Engineer: The target is the Retrovirus-related Pol polyprotein from transposon TNT 1-94-like beta-barrel domain-containing protein, from Paniceae.

Target sequence: METNASTNLTATSTPYYPKVAFHINSGASHHLTGNKLLFDQGSLIDVNETLKVGNTYEMKIVGRGCISHRGLTLPEVRYVPGLDVNVISVALLDAMDYDVLFSMRECLVKERLGGEVVGKATLLDGLYMVDYLRIPLDRSCLPDYKTVEAVLRFR

Starting minibinder: GEEELKKARKELAKLIKKNASKKQREKLIKLAKQYKKDPKALQKIMDILQDAIKDPEDKEEITDLLEEGMDDPEDHKEYVAKLGEDLQ

Analyst: None of these binders has been made or tested, so all structures and binding effects are predictions.

Engineer: With the starting design as the reference, what does Q50N do? The binder's Gln50, in helix 3, only grazes the target's Lys36, Leu37, Phe39 and Gln41.

Analyst: It ranks far lower, and the mutant cannot be placed reliably on the target. Asparagine keeps the amide but is shorter, so it may fall short of this patch, though such light contacts hardly explain so large a drop.

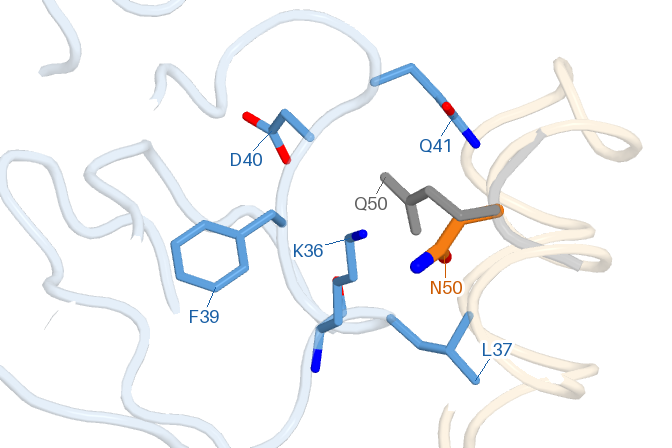
Q50N overlaid on the reference pose near target Lys36, Leu37, Phe39 and Gln41, with the old side chain gray, the new one orange and target residues blue. These views use one predicted model apiece and draw its polar contacts as dashes; some don't hold up in repeat predictions, and the text doesn't count them.

Engineer: And D64T? Asp64, in helix 4, hydrogen-bonds to the target's His69 and forms a salt bridge with its Arg70.

Analyst: That change is computed to be strongly unfavorable, leaving no trustworthy binding mode. Threonine has no charge to pair with arginine, which is the likely cost.

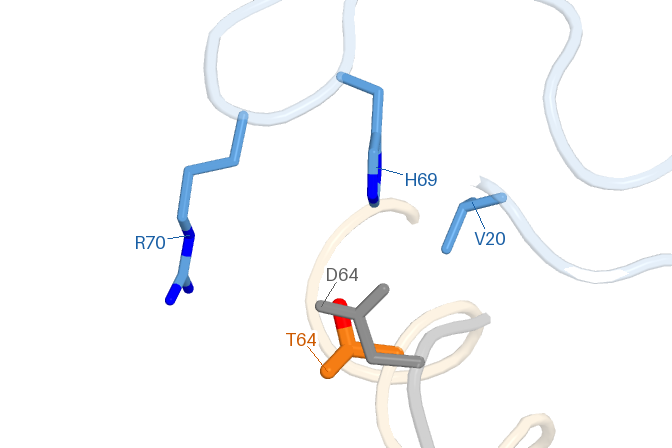
D64T beside target Val20, His69 and Arg70.

Engineer: What about P73D, in helix 5, where the proline makes no lasting contact with the target?

Analyst: It ranks about level, so the reference stays. Asp73 brushes the target's Thr14, Pro15 and Tyr17, and the binder's Glu67 picks up target Pro18. These additions seem too peripheral to matter.

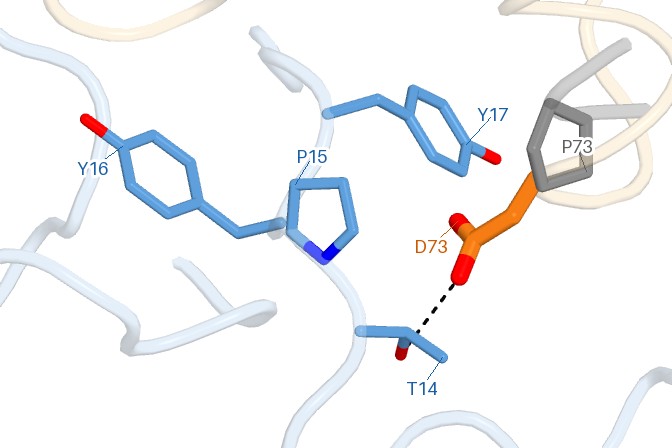
P73D with target Thr14, Pro15, Tyr16 and Tyr17.

Engineer: Take I53M/K59V. Ile53, in a loop, hydrogen-bonds through its backbone to target Gln41. Lys59, in helix 4, lies against Gln41 and bonds to the backbone of Leu37 and Phe39.

Analyst: The pair is expected to hurt badly, and the mutant's position becomes uncertain. Valine cannot supply lysine's side-chain hydrogen bonds, but either change could be responsible.

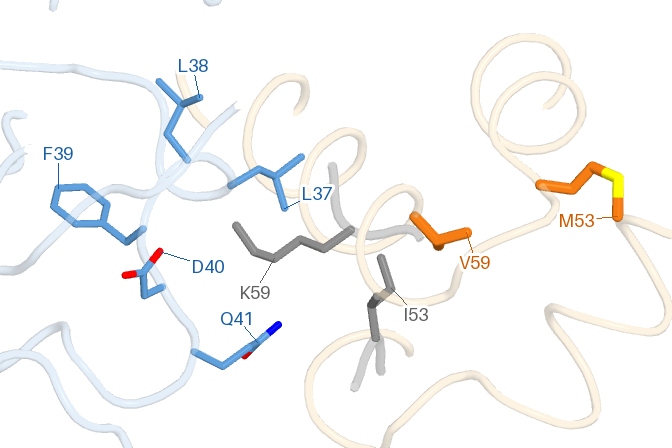
I53M/K59V overlaid on the reference pose, near target Leu37, Phe39 and Gln41.

Engineer: How does I53L fare alone, at the residue whose backbone bonds to Gln41?

Analyst: It ranks much lower, with no dependable pose. The contacts do not explain this, since leucine can offer the same backbone bond. Isoleucine's branching near the main chain may help shape the binder's loop.

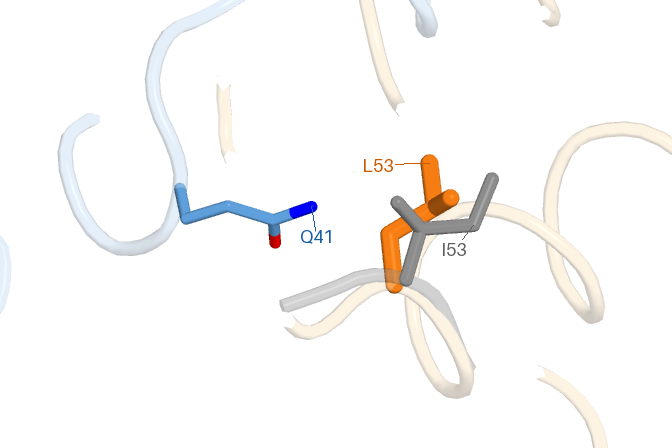
I53L overlaid on the reference pose beside target Gln41.

Engineer: What happens with E61H/D64Y? Both helix 4 acids form salt bridges with target Arg70, and Asp64 also bonds to His69.

Analyst: Together they are computed to be highly unfavorable, and no convincing complex emerges. Losing negative charge around Arg70 would fit both this and D64T, although the two changes cannot be separated here.

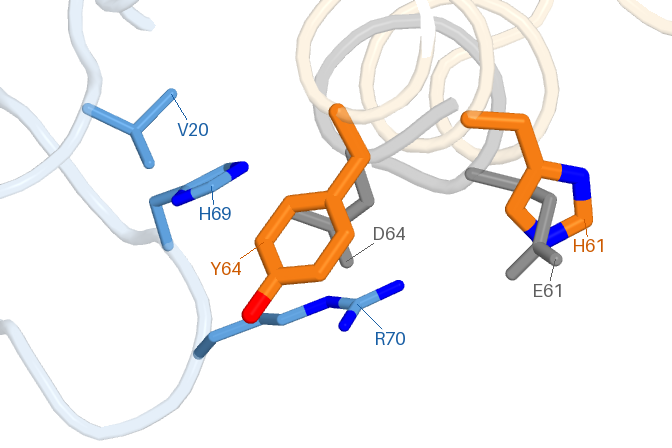
E61H/D64Y near target Val20, His69 and Arg70.

Engineer: And E67M? Glu67, in helix 4, rests against the target's Lys19 and Val20 and hydrogen-bonds to the Val20 backbone.

Analyst: The predicted effect is neutral, and the change is not kept. Methionine touches the same residues without the hydrogen bond, while the bond from binder Ile53 to Gln41 also disappears. The carboxylate at 67 appears dispensable.

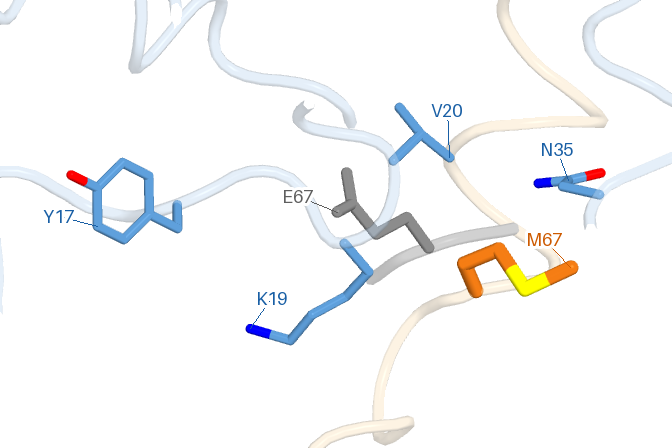
E67M with target Tyr17, Lys19, Val20 and Asn35.

Engineer: Consider M46Q/P56K. Met46, in helix 3, sits against target Leu37, and Pro56, in helix 4, has no stable target contact.

Analyst: This mutant ranks higher and becomes the reference. Gln46 keeps the Leu37 contact and hydrogen-bonds to target Asn35, while Lys56 bonds to the backbone of target Ser68. Elsewhere, binder Gln50 gains a bond to the Phe39 backbone, and binder Met70 loses touch with Lys19. Long polar side chains plausibly reach partners that the old residues could not bond to, but neither change can take the credit alone.

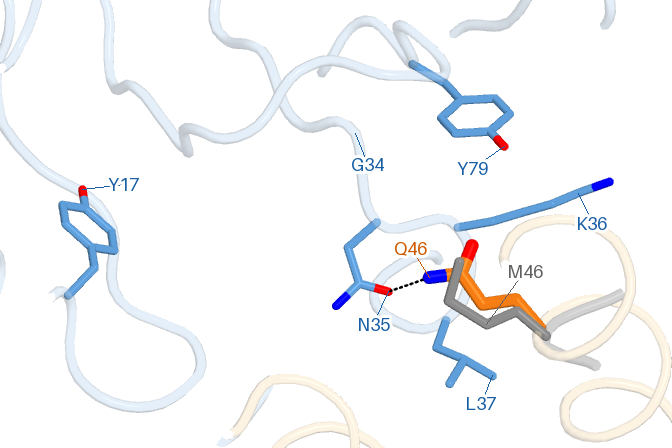
M46Q, from the double mutant, with target Asn35, Lys36, Leu37 and Tyr79.

Engineer: On that reference, what does E60D do? Glu60, in helix 4, contacts target His69 and Arg70, with a salt bridge to the arginine and a hydrogen bond to its backbone.

Analyst: The ranking is essentially unchanged, so Glu60 stays. Aspartate loses the salt bridge but keeps the other contacts and adds a hydrogen bond to His69. The binder's Gln43 also meets target Pro81, and Lys56 settles against Ser68. Gains and losses probably cancel.

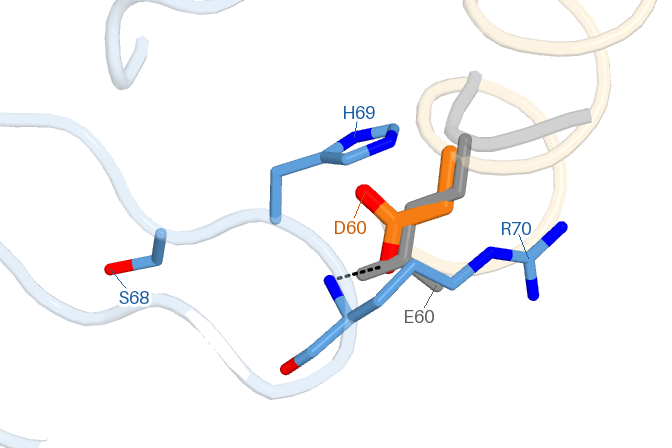
E60D beside target Ser68, His69 and Arg70.

Engineer: What about T63F? Thr63, in helix 4, nestles among the target's Leu37, Leu38 and His69.

Analyst: It is expected to hurt severely, and the predictions offer no reliable placement. The space is probably too tight for an aromatic ring, even with leucines lining it.

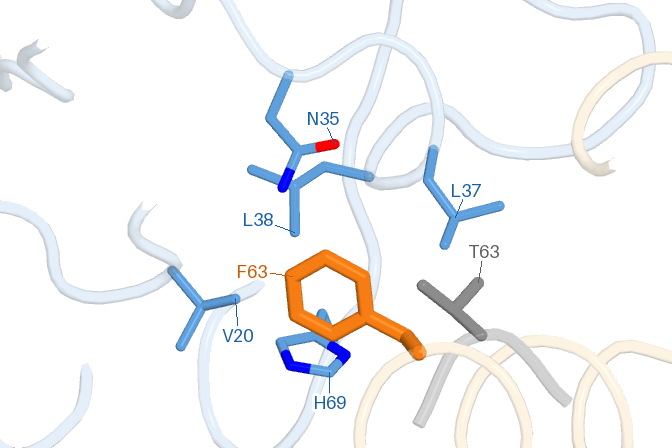
T63F among target Val20, Leu37, Leu38 and His69.

Engineer: And D47L, at the helix 3 aspartate that forms a salt bridge with target Lys36?

Analyst: That one ranks lower. Leu47 finds no consistent partner, though Gln43 gains contact with Pro81. The likely cost is trading a charge pair for an exposed hydrophobic group.

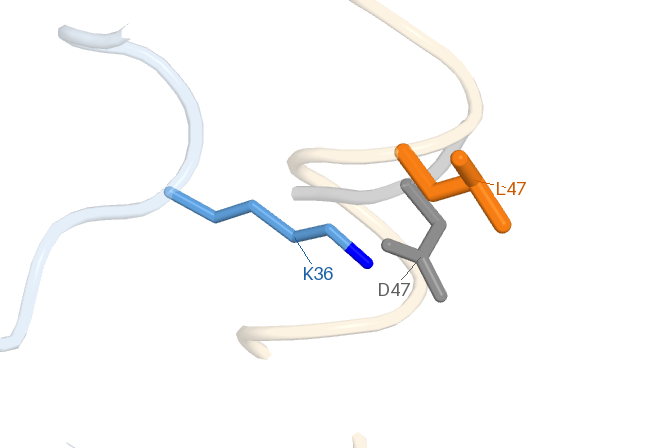
D47L beside target Lys36.

Engineer: How does T63I fare, at the threonine that meets Leu37, Leu38 and His69?

Analyst: It is computed to be unfavorable, though less so than phenylalanine. Isoleucine keeps those contacts and adds target Val20, and binder Met70 regains Lys19, so more contact is not always better. Both replacements are bulkier than threonine and lack its hydroxyl, and either difference could matter.

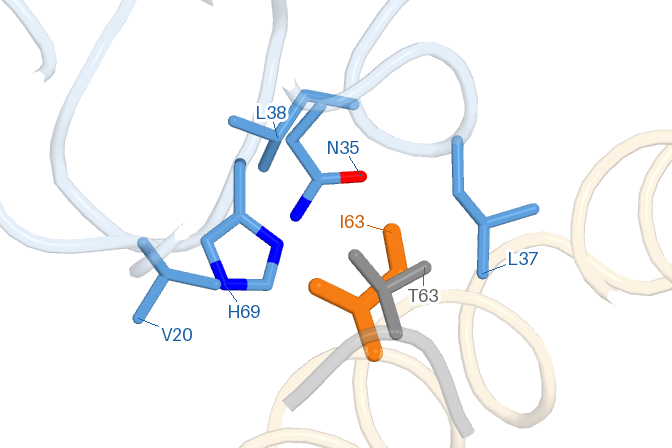
T63I among target Val20, Leu37, Leu38 and His69.

Engineer: Now Q46N/E61T. Gln46 bonds to target Asn35 and touches Leu37, while Glu61 makes a salt bridge with Arg70.

Analyst: The combination ranks far lower. Asn46 still touches Leu37 but loses Asn35, Thr61 only skims Arg70, and binder Lys59 loses its bond to the Leu37 backbone. Shorter reach and lost charge may both contribute.

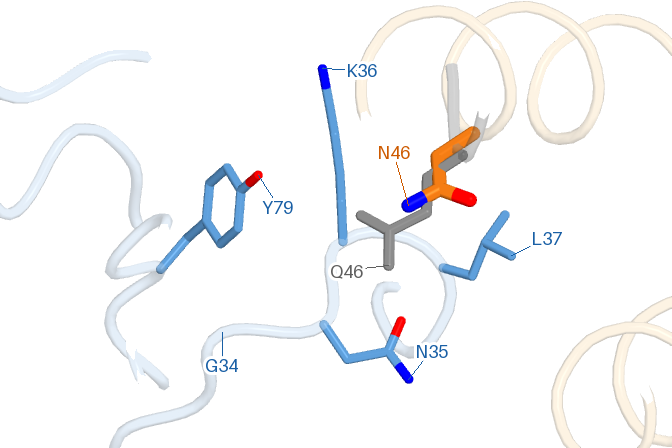
Q46N, from the double mutant, with target Asn35, Lys36, Leu37 and Tyr79.

Engineer: What does Q50F do? In the current reference, Gln50 touches target Leu37, bonds to the Phe39 backbone and uses its own backbone to bond to Gln41.

Analyst: It is expected to help greatly, and this mutant becomes the reference. Phe50 gives up the Phe39 hydrogen bond but keeps the one to Gln41, and lies against the target's Lys36, Leu37, Phe39, Gln41 and Leu44. Binder Gln43 and Lys59 gain contact with Pro81 and Gln41, respectively. The ring likely fills a partly hydrophobic patch that glutamine covers poorly, which also fits the drop with the shorter asparagine.

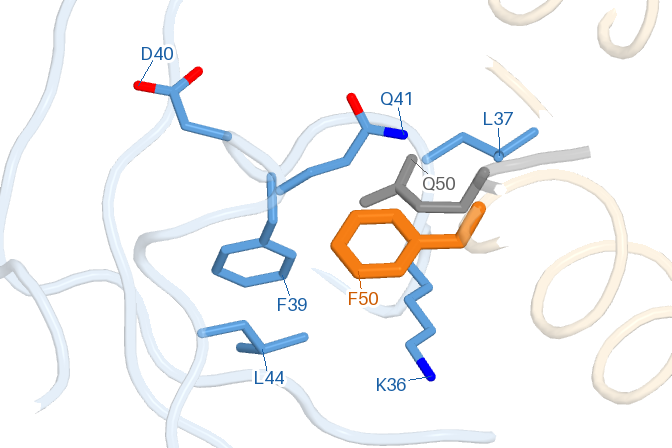
Q50F with target Lys36, Leu37, Phe39, Gln41 and Leu44.

Engineer: And E67A? Glu67 now lies against target Lys19 and Val20, without its earlier hydrogen bond.

Analyst: The change is computed to be favorable and is kept. Alanine makes only faint contact with those residues, so the contacts do not explain the gain. It may steady the helix or remove a long side chain that contributes little, consistent with methionine bringing no benefit.

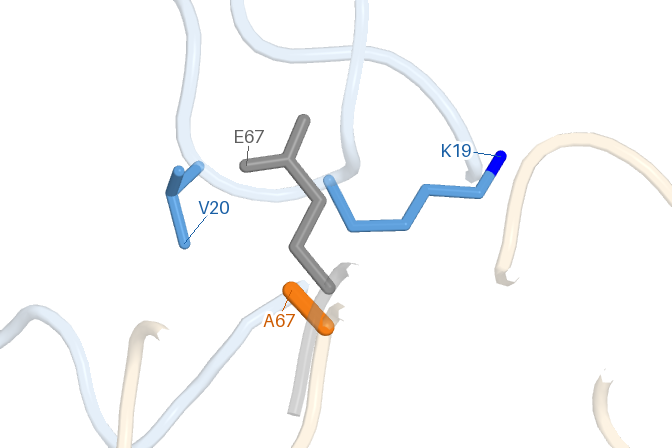
E67A beside target Lys19 and Val20.

Engineer: Which design is best overall?

Analyst: The one carrying M46Q/Q50F/P56K/E67A. It ranks far higher than the start, with a confidently predicted interface.

Final sequence: GEEELKKARKELAKLIKKNASKKQREKLIKLAKQYKKDPKALQKIQDILFDAIKDKEDKEEITDLLAEGMDDPEDHKEYVAKLGEDLQ

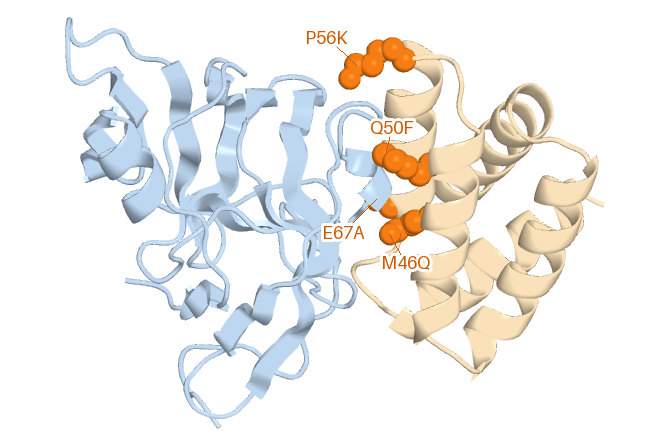
The whole final complex, with the target pale blue, the binder pale orange and the side chains that differ from the start as orange spheres.

Engineer: What does this target want from a binder?

Analyst: The predictions favor helices 3 and 4 gripping two regions. Around the target's Lys36 to Leu44, they favor an aromatic ring at binder position 50, an acid at 47 for Lys36, and Leu49 against Leu37. They also favor retaining Ile53 in the loop and Lys59 for its bonds to the target backbone, though Lys59 is never varied alone.

Around the target's His69 and Arg70, they favor acids at binder positions 60, 61 and 64. The evidence is clearest for Asp64, position 60 accepts either acid, and Glu61 is varied only in pairs. Between the two regions, position 63 suits the small, polar threonine, which in the final model hydrogen-bonds to the Leu37 backbone. Gln46 and Lys56 are favored as a pair, although the bond from Gln46 to Asn35 is absent from the final model, and position 67 does best with alanine.

The changes predicted to hurt, and so to avoid, are removing the acids facing Lys36 and Arg70, shortening residue 50, adding hydrophobic bulk at 63, and replacing Ile53, even with leucine.